Scientist: The nanobody covers a patch of loops and helices on NADH-quinone oxidoreductase subunit E from Pectinatus, where hydrophobic side chains lie among charged ones.

The target is: MIEDSSKFELTDELKIKIDKILDDHHHDFTQIVGVLIDVQDEIPQHYIPKVVAFYIAEKLPLKLSVIYDCITFYDALSEKPRGRYPIEICDSIACKVNNNEFLLGALKDLLGIDFGTVTYDGRFTIEKVSCFGACDRAPAVRINKIVYGPLKTKEQVRSLLEQFV

The starting binder, numbered sequentially rather than by an antibody scheme, is: QVQLVETGGGLVQAGGSLRLSCATSGFIDGVIAEGWYRQAPGKERELVASITDDGGTNYADSVKGRFTISRDNAKNTISLEMNSLKPDDTAVYYCNIARMVGGFENNWGQGTQVTVSS

Folding the sequences together gives this model.
Amino acid sequence: MIEDSSKFELTDELKIKIDKILDDHHHDFTQIVGVLIDVQDEIPQHYIPKVVAFYIAEKLPLKLSVIYDCITFYDALSEKPRGRYPIEICDSIACKVNNNEFLLGALKDLLGIDFGTVTYDGRFTIEKVSCFGACDRAPAVRINKIVYGPLKTKEQVRSLLEQFV
Amino acid sequence: QVQLVETGGGLVQAGGSLRLSCATSGFIDGVIAEGWYRQAPGKERELVASITDDGGTNYADSVKGRFTISRDNAKNTISLEMNSLKPDDTAVYYCNIARMVGGFENNWGQGTQVTVSS
């Protein structure tokens, strides 16, 4: 899981990029949100890992708690990998008996991702969620609060995904 | 709304000293950092000194060793003691208080002029 802080590596290459961003923002605490956005844009999965947040807090400087208050408050920032269109798939037992395993497999194949990663173009992530009341339309996903289903073939899934640019 | 009033600016000879003060109106919650900034004519506003709510300080290289930021919580003031002033220190000086109250919030004063003559 890429979002696991124990698996994310803060490389010397990334440190150099972060240091440049901090220098460009003059180590100025009033620019913290801009710093976080610029750093997030340098990370392939478009989020702020814990080790990166800690590095920024020490180098700015600013308290780590303030960094996380910013990340949790602003929609443009994320502490976990997140695409522009989160695809929500129901994790309930009822959805499992209605062929949810096919839908998840089709999504992973078409998008080339697993849970907790973002597609290369930044469009999609796949998220497990509690039931959203569409089990009678399973297999179904929810994207931007709209339920799409039933999705019974890989081609139906492909056609749906093509609507989200 | 936080209102900030800077005082202590003026004209001073090179090598002299000034003390700027920034007073706040009433109670302020959620303060995470405070700072002094300056802007010379035709230049961008730059950070001069900052102090975090836990007392950590930061200074621009151009003023390190000459300027000191301090906070007096009893008087709700932050101060900038400026020693060994140079003509290059001539600028309008602004105080800023940053708060985290439902979001990141910067609060600026109107500024006070500091002029250092040679």
């Amino acid at each position: 899981m890429i979002e696991d802080s124990s698996k994310f590596e803060l490389t010397d290459e990334l440190k150099i990029k972060i240091d440049k961003i901090l220098d460009d923002h003059h180590h100025d605490f009033t620019q913290i949100v801009g710093v976080l956005i610029d750093v997030q844009d340098e990370i392939p999965q478009h989020y702020i890992p814990k080790v990166v947040a800690f590095y920024i807090a020490e180098k700015l400087p600013l308290k780590l708690s303030v960094i996380y208050d910013c990340i949790t408050f602003y929609d443009a920032l994320s502490e976990k990998p997140r695409g522009r269109y989160p695809i929500e798939i129901c994790d309930s037992i009822a959805c499992k008996v209605n062929n949810n395993e096919f839908l998840l497999g089709a999504l992973k194949d078409l998008l080339g991702i697993d849970f907790g990663t973002v597609t290369y173009d930044g469009r999609f992530t796949i998220e497990k969620v509690s039931c959203f009341g569409a089990c009678d339309r399973a297999p179904a996903v929810r994207i931007n609060k709209i339920v799409y289903g039933p999705l019974k073939t890989k081609e139906q899934v492909r056609s749906l995904l093509e609507q989200f640019v | 709304q936080v209102q900030l009033v800077e005082t202590g600016g003026g004209l001073v000879q090179a090598g002299g000293s000034l003390r700027l003060s920034c007073a706040t109106s009433g109670f302020i919650d959620g303060v995470i950092a405070e700072g002094w900034y300056r802007q010379a004519p035709g230049k961008e506003r730059e950070l001069v000194a900052s102090i975090t709510d836990d007392g950590g300080t930061n200074y621009a290289d151009s003023v390190k060793g000459r300027f000191t930021i301090s906070r007096d919580n009893a008087k709700n003031t932050i101060s900038l003691e400026m020693n060994s002033l140079k003509p290059d220190d001539t600028a309008v000086y602004y105080c800023n208080i940053a708060r985290m109250v439902g979001g990141f919030e910067n609060n600026w004063g109107q500024g006070t002029q500091v002029t250092v003559s040679s």

Colleague: The binder's CDR3 lies across target F29, T30, I32 and C70, CDR1 meets target F29 and V66, CDR2 reaches target P61 and K63, and the framework contacts target D28. All structures and binding outcomes here are computed, not measured. Each variant builds on the best design so far, the template.

Scientist: Tell me plainly whether F to Y at position 104 helps or harms binding.

Colleague: Neither, by prediction, so the template stays. This CDR3 residue gains a hydrogen bond to the backbone of target F29 but leaves target C70, perhaps an even trade.

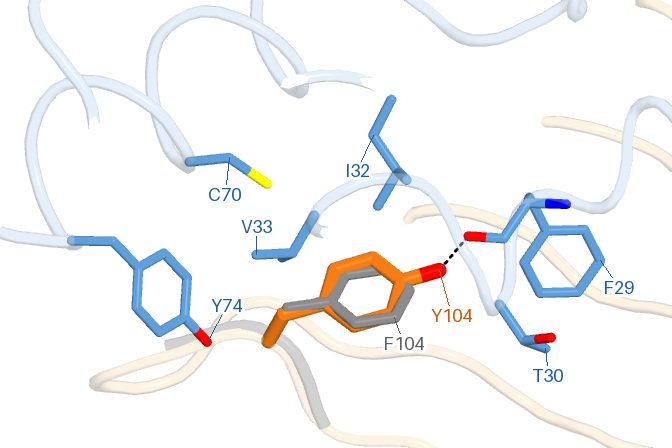
F to Y at position 104, old side chain gray and new orange, with target residues including F29, C70 and Y74 blue. In every panel, a dashed line is a polar contact in that particular model; the text counts only contacts that most of the models share.

Scientist: Would it bind better or worse after I to V at position 32 and G to L at position 102?

Colleague: Far better, as modelled, and this becomes the template. In CDR1, V32 keeps contact with target V66; in CDR3, L102 only grazes target F73, as glycine does. Binder F104 also gains target V66, but the contacts hardly explain so large an improvement.

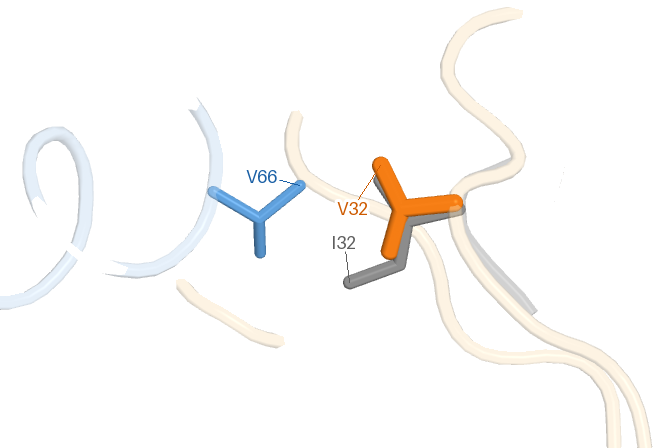
I to V at position 32, beside target V66.

Scientist: Would a variant with F to E at position 104 and N to P at position 106 be preferred?

Colleague: No, the template is predicted to bind far better. Its F104 covers a largely hydrophobic patch and its N106 hydrogen-bonds to the backbone of target T30. The variant cannot be placed reliably; buried charge or a constrained backbone might be responsible.

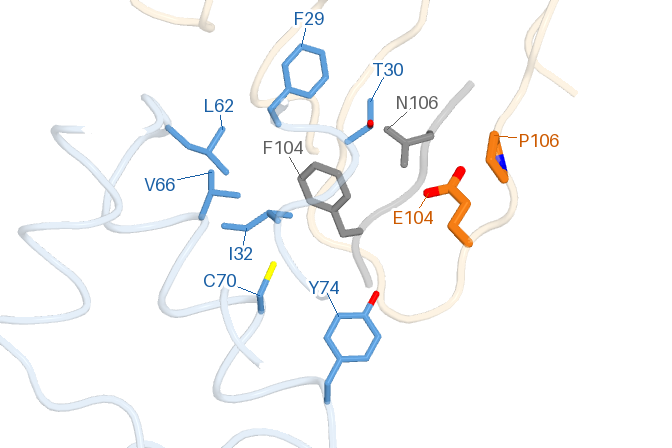
F to E at position 104 and N to P at position 106, overlaid on the earlier pose near target F29 and T30.

Scientist: Would you expect V to Y at position 32 to loosen the hold?

Colleague: Yes, the predicted hold loosens greatly. Tyrosine reaches target L62 as well as V66, but binder Y37, N106 and W108 lose interactions with target T30. The ring probably wedges the surfaces apart.

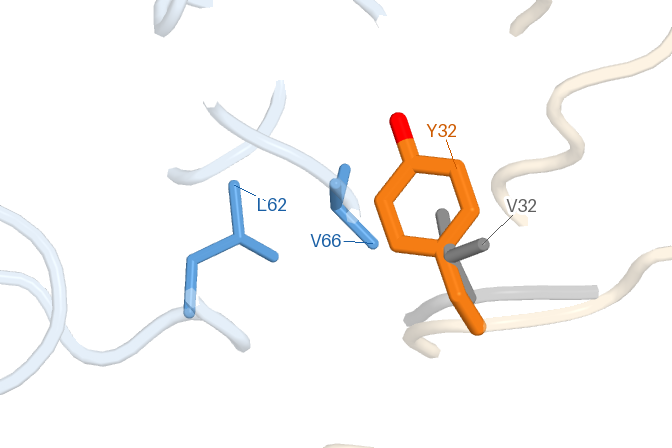
V to Y at position 32, beside target L62 and V66.

Scientist: Does binding rise after D to E at position 54 and A to Y at position 98?

Colleague: No, computed binding falls. CDR2's E54 leans closer to target K63, and CDR3's Y98 spreads from target F29 to T30 and I32. Binder F104 loses target F29, suggesting competition for space.

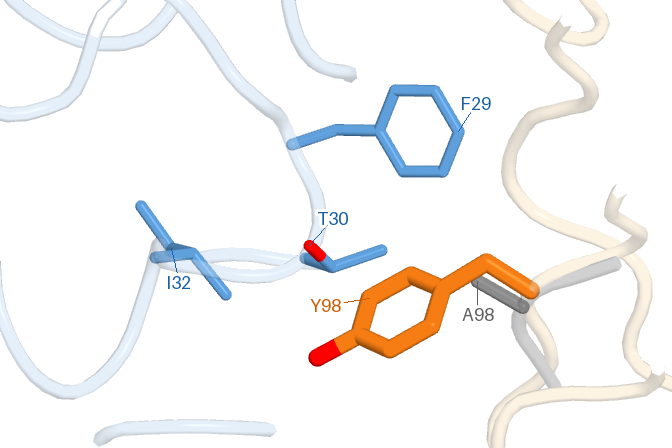
A to Y at position 98, with target F29, T30 and I32.

Scientist: Is T to F at position 52, with N to F at position 106, predicted to strengthen binding?

Colleague: No, predicted binding weakens. CDR2's F52 rests on target P61 and L62, which threonine only brushes, but binder F106 lacks the hydrogen bond to target T30. Neighbouring contacts also disappear, possibly through crowding.

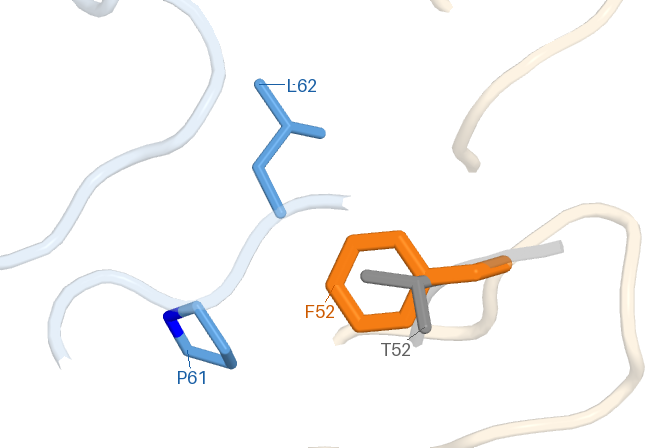
T to F at position 52, beside target P61 and L62.

Scientist: Does G to I at position 56 help or harm?

Colleague: It helps predicted binding and joins the template. Glycine makes no lasting contact from this CDR2 site, whereas isoleucine sits against target P61, plausibly burying its nonpolar ring. Binder N96 also gains target F29.

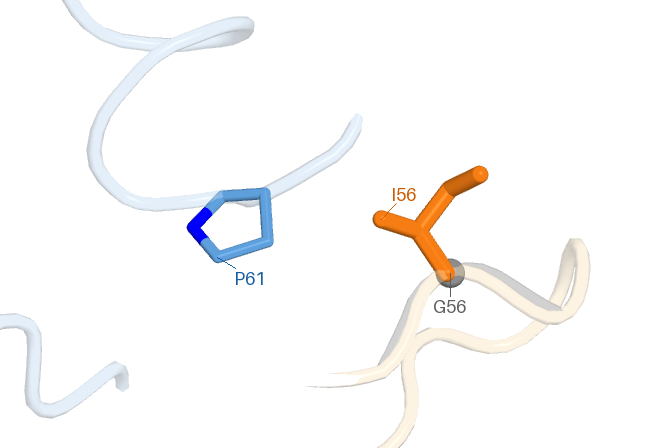
G to I at position 56, beside target P61.

Scientist: Better or worse after A to W at position 98 and G to A at position 103?

Colleague: Worse, the predictions say. Tryptophan extends beyond target F29 as far as V66, and CDR3's A103 settles against target F73. Binder Y37, N96 and M100 lose contacts, so the added bulk may displace them.

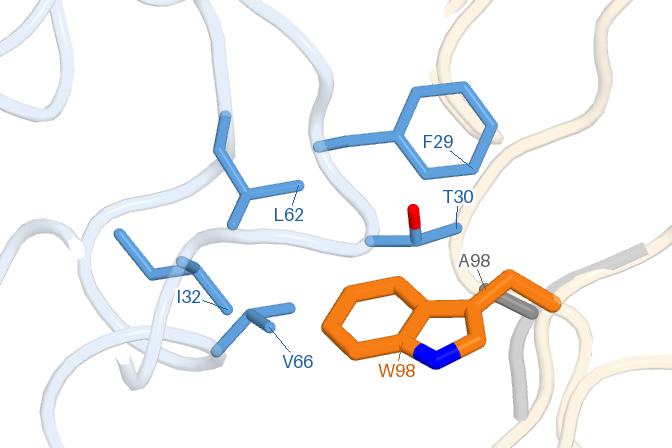
A to W at position 98, with target F29, T30, I32, L62 and V66.

Scientist: Would A to S at position 33 with I to R at position 56 beat the template?

Colleague: No, the template is expected to bind better. CDR1's S33 still meets target F29. Arginine keeps target P61, adding backbone hydrogen bonds and a salt bridge to target E58. Stripping water from these polar groups may cost more than they return.

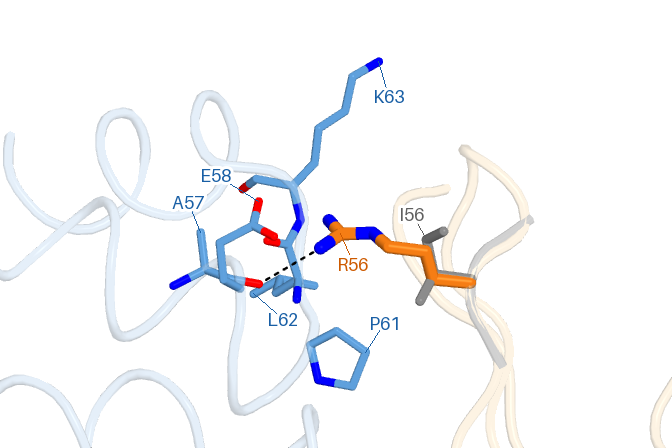
I to R at position 56, near target E58, P61 and L62.

Scientist: Would F to L at position 104 and N to V at position 106 loosen the hold?

Colleague: No, the modelled hold tightens, and both changes carry forward. Each touches target T30, and leucine keeps the backbone hydrogen bond to target Y74. Much of phenylalanine's packing and asparagine's hydrogen bond vanish, so contacts leave the gain unexplained.

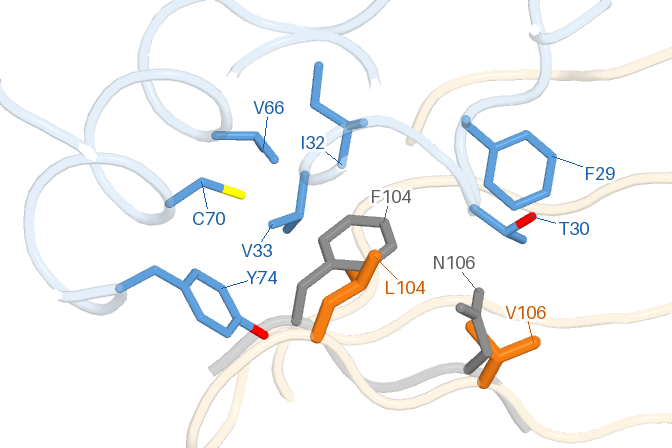
F to L at position 104 and N to V at position 106, near target T30 and Y74.

Scientist: Determine whether binding rises after T to I at position 52 and D to Y at position 54.

Colleague: It is predicted to fall. Isoleucine adds target P61 to L62, but tyrosine gives up aspartate's contact with target K63. Losing negative charge near that lysine may contribute.

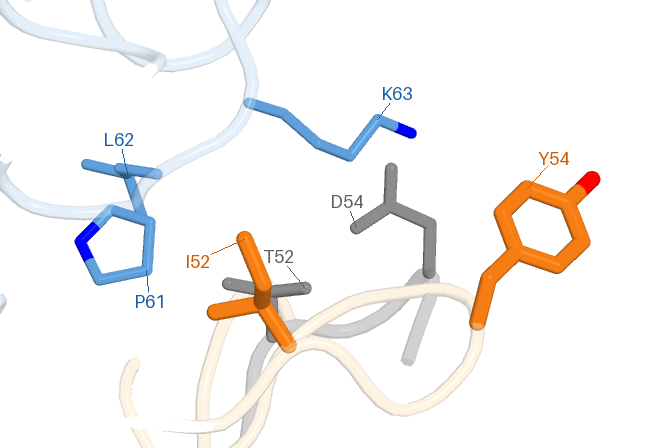
T to I at position 52 and D to Y at position 54, with target P61, L62 and K63.

Scientist: Is the variant with I to V at position 56 and L to F at position 102 predicted to bind more strongly?

Colleague: No, it appears comparable, and the template stands. Valine still covers target P61, while phenylalanine makes fuller contact with target F73, without net benefit.

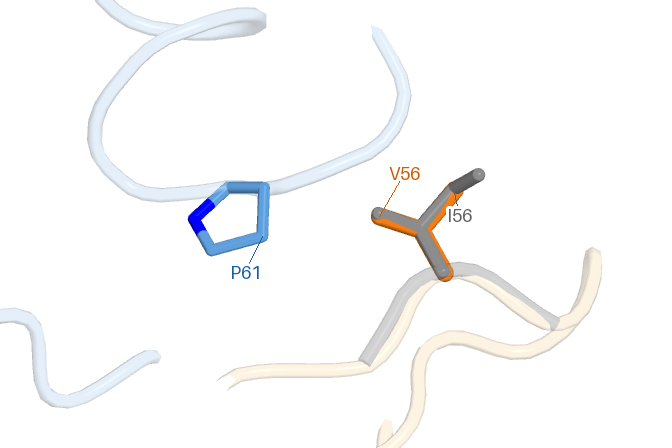
I to V at position 56, beside target P61.

Scientist: Do M to D at position 100 and G to R at position 103 help or harm?

Colleague: They harm predicted binding severely. CDR3's methionine lies against target D69 and C70, but neither new residue holds a contact, and binder L104 lets go of target T30 and Y74. Target D69 may repel the aspartate, shifting the loop.

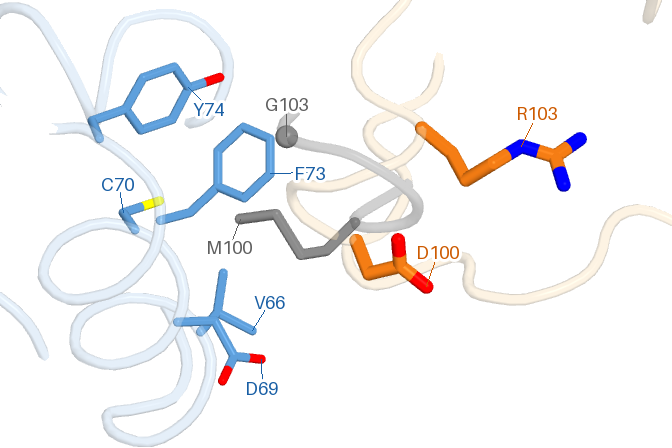
M to D at position 100 and G to R at position 103, near target D69, C70 and F73.

Scientist: Would binding be better or worse after N to L at position 58?

Colleague: Neither, it is expected to be similar, so asparagine stays. This CDR2 residue keeps target P61 and adds target H27, suggesting a tolerant site.

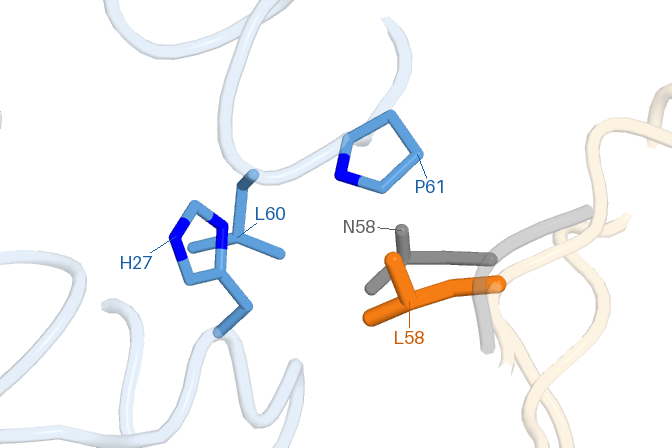
N to L at position 58, with target H27, L60 and P61.

Scientist: Would D to S at position 29 with A to P at position 33 be preferred?

Colleague: No, the template's computed binding is far better, and the variant has no dependable pose. In CDR1, D29 makes no persistent contact, while A33 meets target F29. Proline might distort the backbone there, though neither change is isolated.

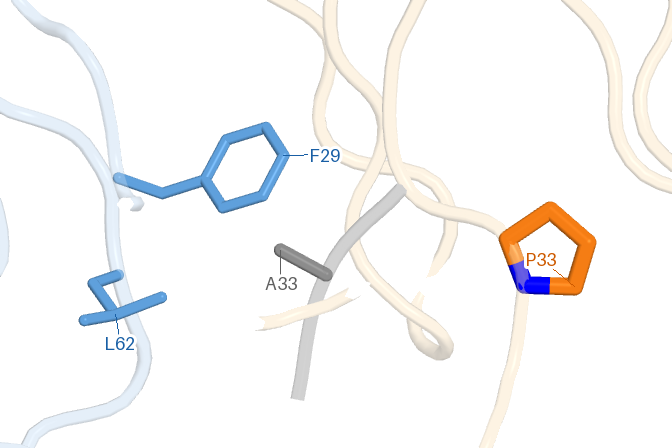
A to P at position 33, overlaid on the earlier pose beside target F29 and L62.

Scientist: Would you expect D to E at position 53 and D to G at position 54 to loosen the hold?

Colleague: No, the predicted hold is about the same, and the template remains. Glycine only skims target K63, but glutamate preserves CDR2's salt bridge to it, which may suffice.

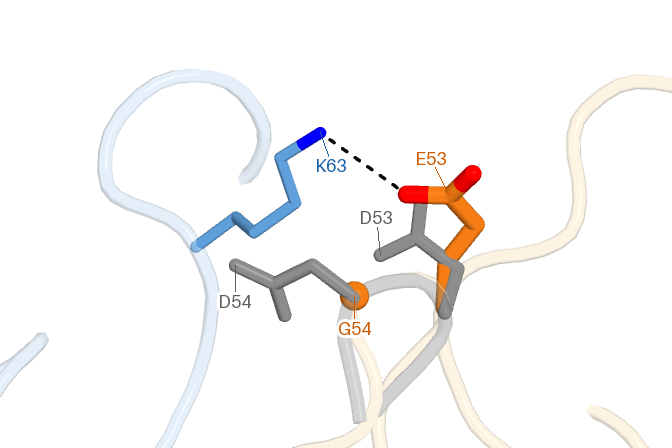
D to E at position 53 and D to G at position 54, beside target K63.

Scientist: Does binding rise after G to A at position 103 alone?

Colleague: No, computed binding stays flat, so glycine is kept. Alanine rests on target F73, which glycine merely grazes. This points to tryptophan at position 98 as the likelier problem in their earlier pairing.

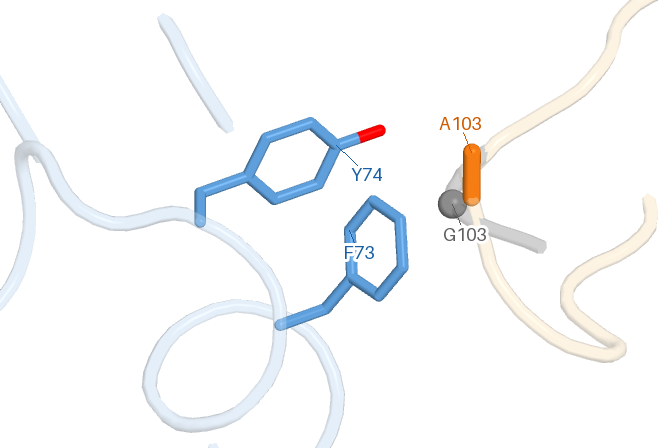
G to A at position 103, beside target F73 and Y74.

Scientist: Is L to Q at both positions 102 and 104 predicted to strengthen binding?

Colleague: No, predicted binding is far weaker, in a different pose. Binder Q102 meets target T72 instead of F73, and binder Q104 loses target T30 and Y74. Polar amides probably suit this surface poorly.

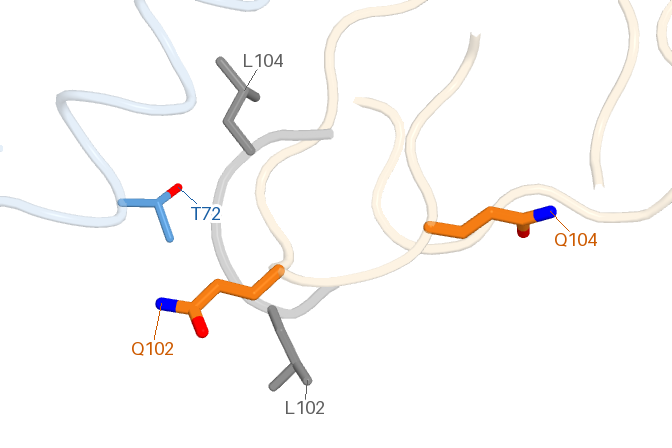
L to Q at positions 102 and 104, with the old binder overlaid on the new pose near target T72.

Scientist: Which design comes out best?

Colleague: The one carrying V32, I56, L102, L104 and V106, predicted to bind far better than the start, with a confidently modelled interface.

Its sequence is: QVQLVETGGGLVQAGGSLRLSCATSGFIDGVVAEGWYRQAPGKERELVASITDDGITNYADSVKGRFTISRDNAKNTISLEMNSLKPDDTAVYYCNIARMVLGLEVNWGQGTQVTVSS

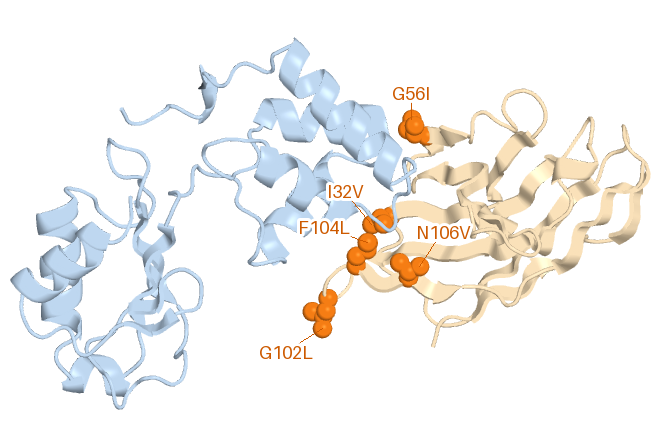
The final complex, target pale blue and binder pale orange, with changed side chains as orange spheres.

Scientist: What does this target want from a binder?

Colleague: The predictions favor compact nonpolar side chains: binder V32 against target V66, alanines at 33 and 98 against target F29, and isoleucine or valine at 56 on target P61. In CDR3 they favor M100 on target D69 and C70, and L104 paired with V106 on target T30, keeping the backbone bond to target Y74. Binder Y37 hydrogen-bonds to target D28, and either acid at 53 pairs with target K63.

They disfavor tyrosine at binder position 32. Paired changes also warn, less conclusively, against large rings at 98, more bulk at 52, proline at 33 or 106, and charges or amides at 100 and 102 through 104. Extra contacts alone do not ensure better predicted binding.